Biochemist: The target is Immunity protein 8 from Paenibacillaceae: MLVIKALTKIFEDWGDDIDDFYITYHVDISPKEINGASDLFSFELISPRRLERMVGQGDIIIGRGHIITGDFNEKKLEETLRHIINKCSDGDINKANHNLSKYFRWEMDE

The starting binder is a nanobody, numbered sequentially along its chain: EVQLVESGGGLVQTGDSLRLSCAASGSDVSNSPMAWFRQAPGKQRELVARVFGGGVTNYADFAKVRFTISRDTAKQTVYLQMSSLRPEDTAVYYCAVKFSSTSYWGQGTQVTVSS

Co-folded model of the target and the binder:
């Protein structure tokens, strides 16, 4: 069973409107029984107002690695992350990490 | 539809404190982001503070130390506690909410800080 070992904001860009934000997270994920080691992934949490501004006229943004939400709610974010991670679980850690990379960017160090 | 009514503004002296209130009605906004903005004469409206549906708060740089936003979800009310007020805090203070993708605004409450 995969679990979140840490969830860390690495960049925070809070705009000047009610629902204007763009936050980059690191999430450390590993099997529950593994201590001292995890795989690092990243994703962006972005509001629709911010997304509209970033898309620009005629630009296309591929949505992988982005979670879009109208409100910043850490409890709901964590529940959503756990749901995704549970769906990505596999007895083979390599398969699990490949499943996770469909949603998040896998931060490979080498 | 949401209606917002601000209260608590007035004329105060430098160094005083005020607590602004914003009561929401018409819909349950407990899980909606809410904010305080202010606008001084001849200036653009600027964010003061906001509180998101999960309770996380966020402040403009000028407000971080002196102002506190809070929410009472049972009363559908958001507050702005302002302390150590200065003449440059003189403005109309507006409450706003983002509900169902629409921004709703109150009529504003005047805060005037004399020297």

Where do they meet?

Structural biologist: On an acidic, loop-rich target surface with hydrophobic footholds at Trp14, Ile18 and Phe72. Binder Phe52 lies against target Trp14, Phe21 and Phe72, while binder Lys98 forms a salt bridge with target Asp19. All the structures and binding outcomes here come from computation, not experiment.

Biochemist: What does Ser103Val do in CDR3?

Structural biologist: It ranks far worse than the starting parent. Serine only grazes target Ile18, yet with valine the binder cannot be placed reliably. So faint a contact does not explain the drop.

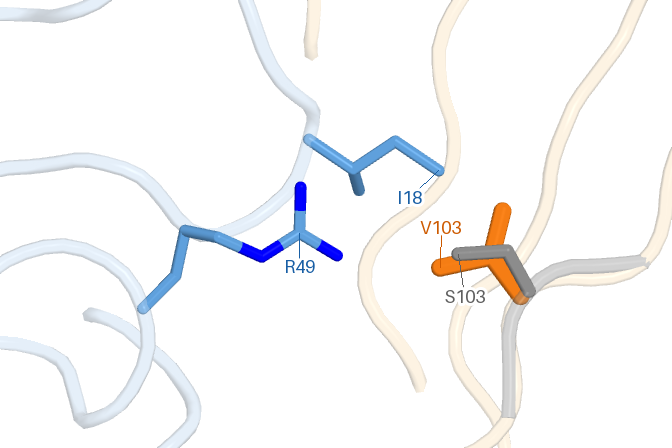
Ser103Val overlaid on the parent's pose, with the old side chain gray, the new one orange, and target Ile18 and Arg49 blue. Only one of the repeated predictions is pictured each time, with dashes for its possible hydrogen bonds; a bond that most other predictions lack is treated as absent in the text.

Biochemist: And Pro33Ala/Gly53Trp/Ala96Pro/Lys98His?

Structural biologist: Predicted binding is greatly reduced. In the parent, Pro33, Ala96 and Lys98 all touch target Ile18, Lys98 pairs with target Asp19, and the Gly53 backbone hydrogen-bonds to target Asp71. The variant has no dependable pose, and no single mutation can be blamed.

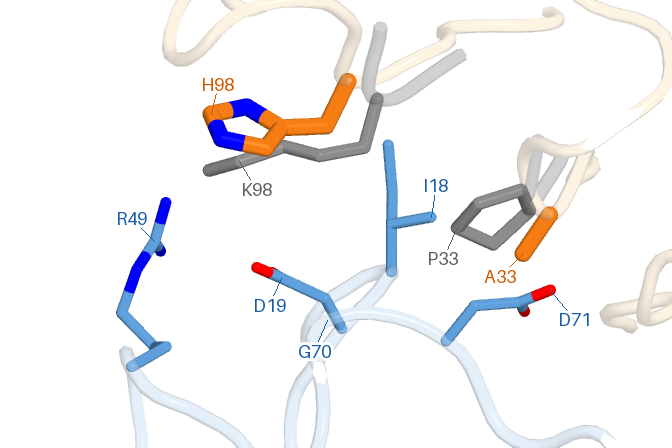
Lys98His and Pro33Ala overlaid on the parent's pose, near target Ile18, Asp19 and Asp71.

Biochemist: How about Gly54Ser/Val56Ile/Phe99Asp/Ser101Asp?

Structural biologist: It ranks worse. In the parent's CDR2, Gly54 skims target Asp71 to Asn73 and Val56 rests on target Phe72; the CDR3 positions make no lasting contact. Extra negative charge may suit this acidic surface poorly, but the variant's placement is uncertain.

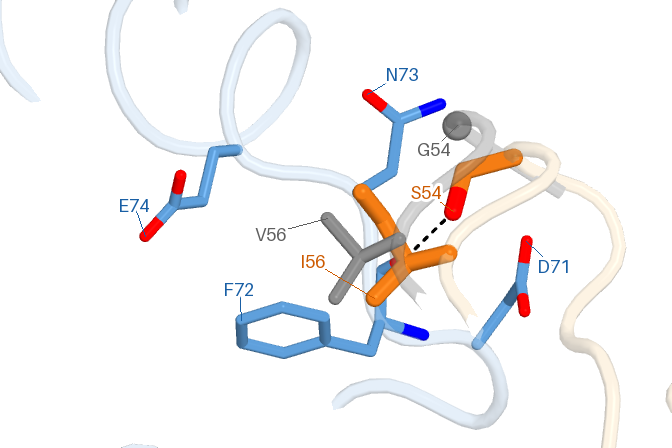
Gly54Ser and Val56Ile beside target Asp71, Phe72, Asn73 and Glu74.

Biochemist: What about Gly54Asn alone?

Structural biologist: It is predicted to be strongly deleterious. Glycine's light contact with that target loop gives way to an unresolved binding mode. Perhaps this position needs glycine's small size or backbone freedom.

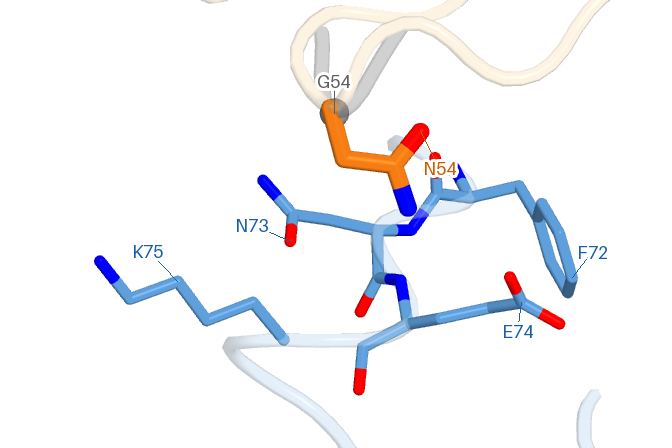
Gly54Asn overlaid on the parent's pose, beside target Phe72 through Lys75.

Biochemist: And Asn31Val/Arg50Ser/Gly54Thr/Val97Thr?

Structural biologist: That variant is far less likely to bind, by the model, and has no convincing pose. The parent's Arg50 lies against target Trp14 and Ile18 and hydrogen-bonds to the target backbone at Gly15, Asp17 and Asp20. The other replaced residues make only glancing contacts, but the mutations' effects cannot be separated.

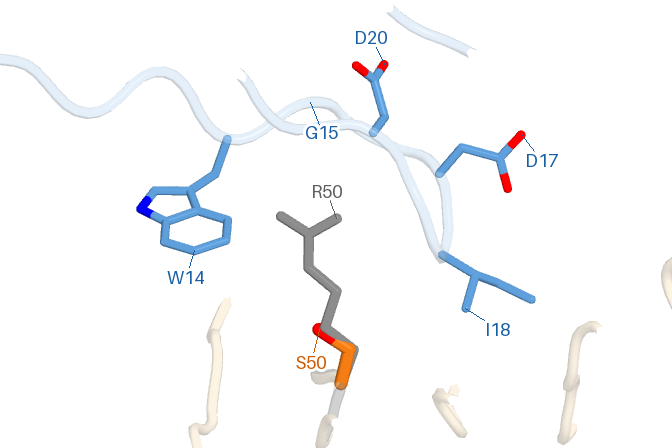
Arg50Ser overlaid on the parent's pose, with target Trp14, Gly15, Asp17, Ile18 and Asp20.

Biochemist: What happens with Pro33Arg in CDR1?

Structural biologist: It ranks far worse. Proline sits against target Ile18 and Asp71, and no trustworthy pose survives its replacement. Arginine complements the nearby charge, but may be too bulky or lack the rigidity proline gives the loop.

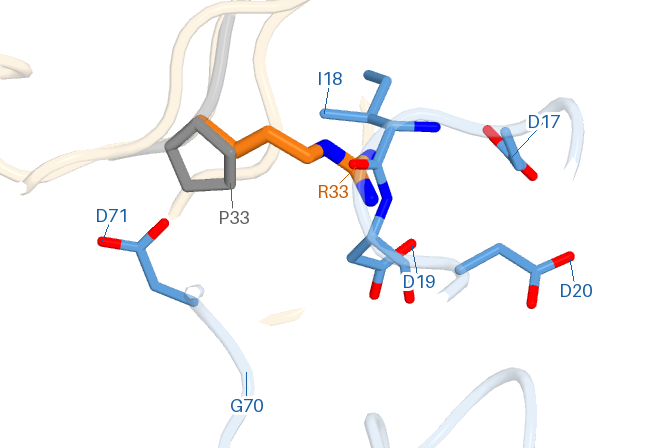
Pro33Arg overlaid on the parent's pose, near target Ile18, Asp19 and Asp71.

Biochemist: And Arg50Gly in CDR2?

Structural biologist: Predicted binding is improved, and this becomes the parent. Glycine gives up arginine's contacts, and the pose shifts. In the binder's framework, Phe37 gains contact with target Asp16, Arg45 hydrogen-bonds to that residue's backbone, and Leu47 moves from target Asp16 to Trp14. Binder Phe52 leaves target Phe21, and binder Gly53 loses its bond to target Asp71. Removing the long side chain may let the framework settle more favorably.

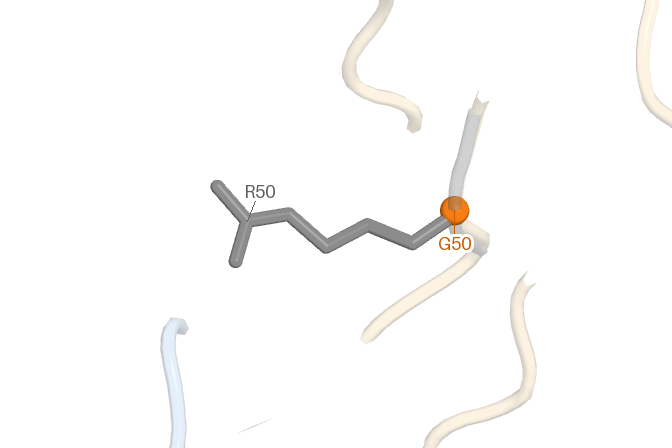
Arg50Gly, with the old binder overlaid on the new pose.

Biochemist: What does Val56Thr do?

Structural biologist: It ranks better and is carried forward. In the shifted pose, valine only brushes target Phe72, Glu74 and Lys75. Threonine nestles against Phe72 and Glu74 and hydrogen-bonds to the latter's backbone, while binder Gly53 regains its bond to target Asp71. The likely advantage is a hydroxyl added to nearly the same shape.

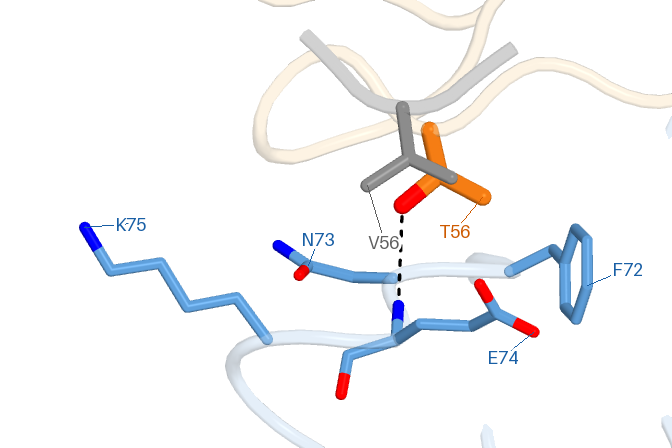
Val56Thr beside target Phe72, Asn73, Glu74 and Lys75.

Biochemist: How does Ser103Gln fare?

Structural biologist: Predicted binding is reduced. Serine now hydrogen-bonds to target Asp17; glutamine instead bonds to the target backbone at Asp16 and Ile18 and leans on Asp17 and Ile18. Binder Arg45 and Lys98 gain salt bridges to target Asp16 and Asp17, respectively. However, binder Phe37 loses target Asp17, and the hydrogen bonds from binder Arg45 to target Asp16 and binder Gly53 to target Asp71 disappear. The losses apparently outweigh the gains.

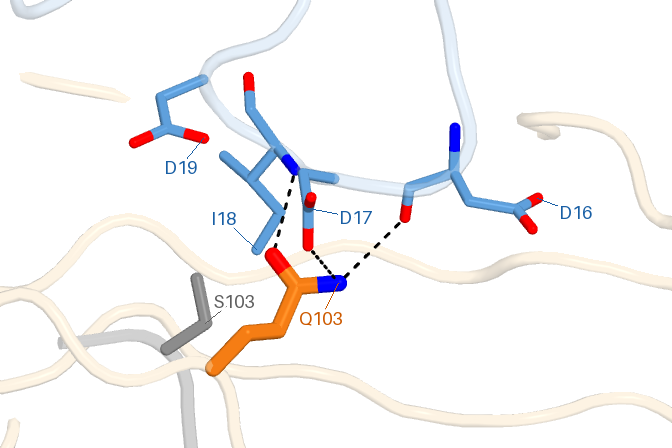
Ser103Gln beside target Asp16 through Asp19.

Biochemist: And Ser101Asp?

Structural biologist: It is predicted to be neutral, so the parent stays. Neither side chain engages the target from this CDR3 position.

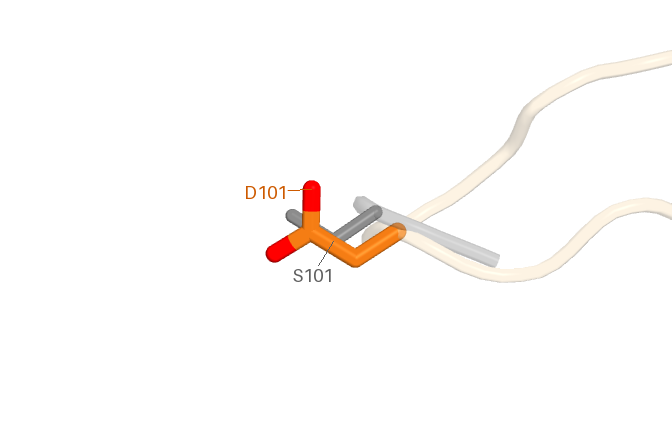
Ser101Asp, with no target residue close enough to draw.

Biochemist: What about Ser32Ala?

Structural biologist: It ranks about the same and is not kept. This CDR1 residue makes no persistent target contact with or without its hydroxyl.

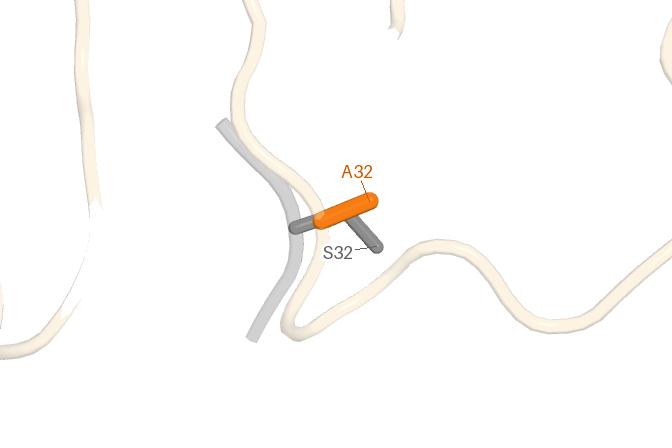
Ser32Ala, with no target residue in view.

Biochemist: And Asp28Asn?

Structural biologist: Predicted binding is essentially unchanged, and the parent stands. Neither residue holds on to the target, so this CDR1 charge is probably too distant to matter.

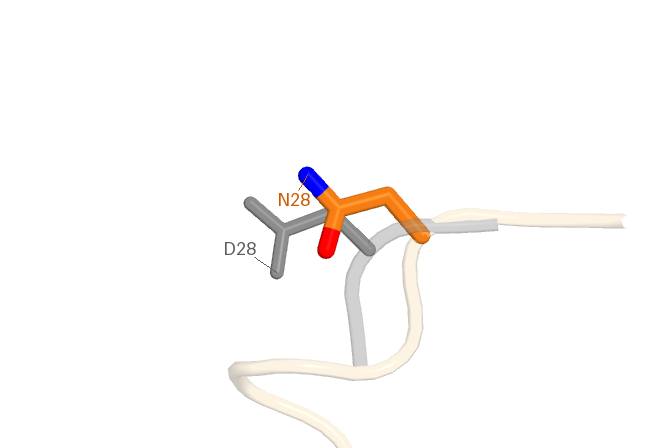
Asp28Asn, with no target residue near enough to show.

Biochemist: What does Ser103Arg do?

Structural biologist: It is predicted to be strongly deleterious. It removes the serine that bonds to target Asp17, and no reliable complex emerges. Positive charge alone seems insufficient beside this acidic loop; arginine may simply not fit.

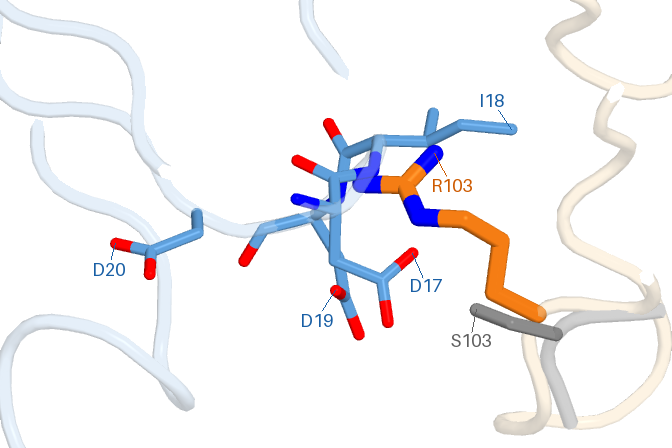
Ser103Arg overlaid on the parent's pose, beside target Asp17 through Asp20.

Biochemist: And Thr57Ile/Ala96Val/Ser101Asp/Ser103Gln?

Structural biologist: This variant is more likely to bind, by the model, and becomes the parent. Binder Val96 presses against target Ile18, which alanine hardly reaches. Binder Gln103 keeps serine's hydrogen bond to target Asp17, adds another to Asp19, and lies along Asp17 and Ile18. Binder Ile57 loses threonine's faint contact with target Phe72, and binder Asp101 remains unengaged.

Elsewhere, binder Lys98 gains a hydrogen bond to the target's Gly70 backbone and a salt bridge to its Asp71, while binder Gly53 and Asn58 release target Asp71 and Trp14, respectively. Glutamine alone ranks worse and bonds differently, so its effect may depend on its neighbors. Fuller hydrophobic packing may help too, but no mutation can take sole credit.

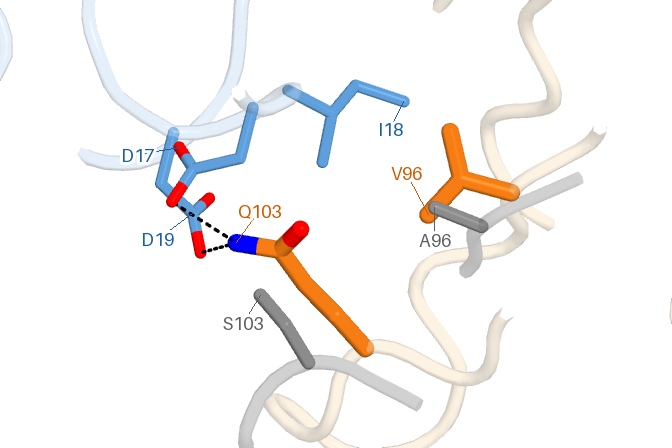
Ser103Gln and Ala96Val beside target Asp17, Ile18 and Asp19.

Biochemist: How about Asn31Asp/Ser32Ala/Gly54Asp/Gln103Ser?

Structural biologist: It ranks worse. Binder Ser103 retains only the bond to target Asp17, while binder Asp54 meets target Asn73 and Lys75 more fully than glycine does. The CDR1 positions stay out of contact. Binder Gly53 loses a backbone-to-backbone hydrogen bond with target Phe72, and binder Lys98 loses target Gly70 and Asp71, so the cost may be shared between CDR2 and CDR3.

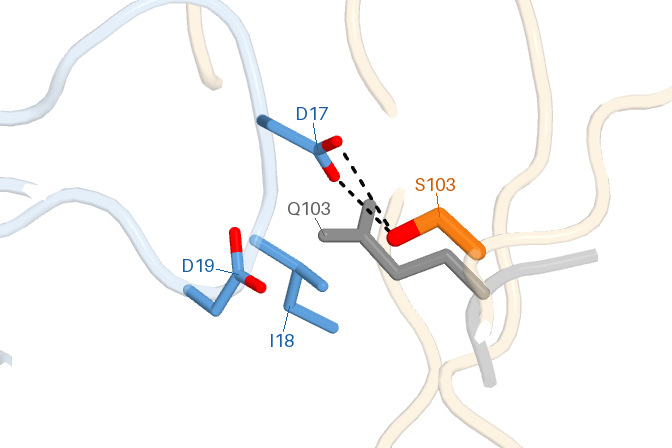
Gln103Ser beside target Asp17, Ile18 and Asp19.

Biochemist: And Phe52Tyr/Gly53Lys/Lys98Tyr/Gln103Leu?

Structural biologist: Predicted binding is sharply reduced, with no credible placement. The parent's Phe52 spans target Trp14, Ile18 and Phe72, its Gly53 bonds to the target backbone, and its Lys98 and Gln103 engage target aspartates. Tyrosine cannot replace lysine's charge, nor leucine glutamine's hydrogen bonds, though any of the mutations could contribute.

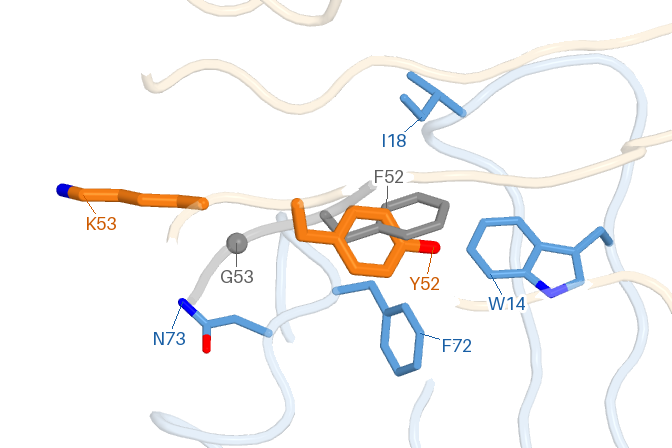
Phe52Tyr and Gly53Lys overlaid on the parent's pose, with target Trp14, Ile18, Phe72 and Asn73.

Biochemist: What about Gly54Asp alone?

Structural biologist: It is predicted to be deleterious. Where glycine skims target Asn73 and Lys75, aspartate rests against them and hydrogen-bonds to the target backbone at Glu74 and Lys75. But binder Gly53 and Thr56 lose their bonds to the target backbone, binder Asn58 leaves target Phe72, and binder Asp101 approaches the like-charged target Asp71. The new contacts seem to displace more useful ones.

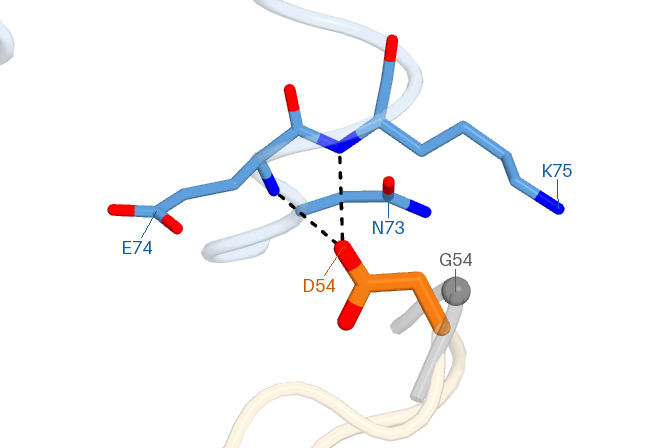
Gly54Asp beside target Asn73, Glu74 and Lys75.

Biochemist: And Asn31Asp/Gly54Asp/Ser100Asp/Gln103Ser?

Structural biologist: It ranks far worse. Binder Asp54 contacts target Asn73 and Lys75, bonding to the latter's backbone, and binder Gly53 again loses its bond to target Phe72. Binder Ser103 bonds to target Asp17 but gives up Ile18 and Asp19. Binder positions 31 and 100 remain unengaged, although their added charge could repel the acidic target from a distance.

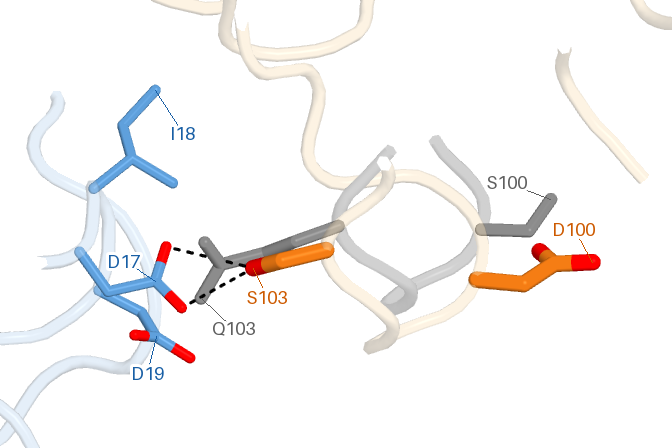
Gln103Ser and Ser100Asp, with target Asp17, Ile18 and Asp19.

Biochemist: Which design comes out best overall?

Structural biologist: The one carrying Arg50Gly/Val56Thr/Thr57Ile/Ala96Val/Ser101Asp/Ser103Gln. It ranks far better than the start and has a confidently predicted interface. Its sequence is: EVQLVESGGGLVQTGDSLRLSCAASGSDVSNSPMAWFRQAPGKQRELVAGVFGGGTINYADFAKVRFTISRDTAKQTVYLQMSSLRPEDTAVYYCVVKFSDTQYWGQGTQVTVSS

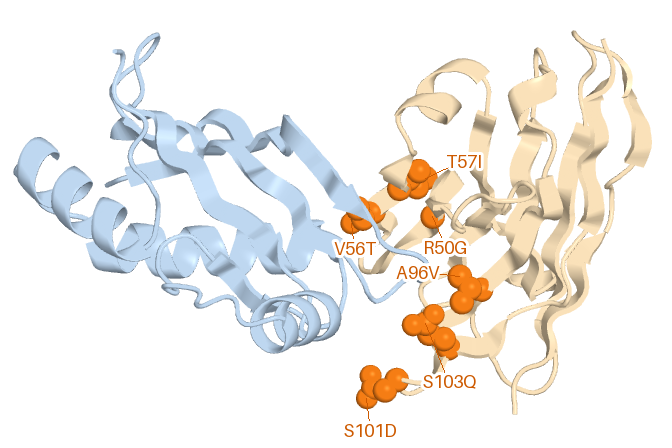
The final complex, with the target pale blue, the binder pale orange, and side chains that differ from the start as orange spheres.

Biochemist: So what does this target want from a binder?

Structural biologist: The predictions favor hydrophobic cover for its nonpolar residues. Binder Ala35, Phe37, Phe52 and Val96 surround target Ile18, binder Leu47 and Phe52 cover target Trp14, and the same Phe52 reaches target Phe72. At binder position 50, glycine is favored over arginine, apparently because it permits a different seating.

Around that core, they favor well-placed polar groups. Binder Lys98 supplies a positive charge for target Asp19 and Asp71, while binder Arg45, Gly53 and Thr56 hydrogen-bond to the target backbone. Binder position 103 suits an uncharged hydrogen-bonding side chain: serine, or glutamine alongside its accompanying mutations.

On the binder, the predictions argue against replacing Gly54, against arginine at 33 or 103, and against valine at 103. Variants adding several aspartates also rank worse, though other mutations accompany them. A new contact seems worthwhile only when weighed against those it displaces.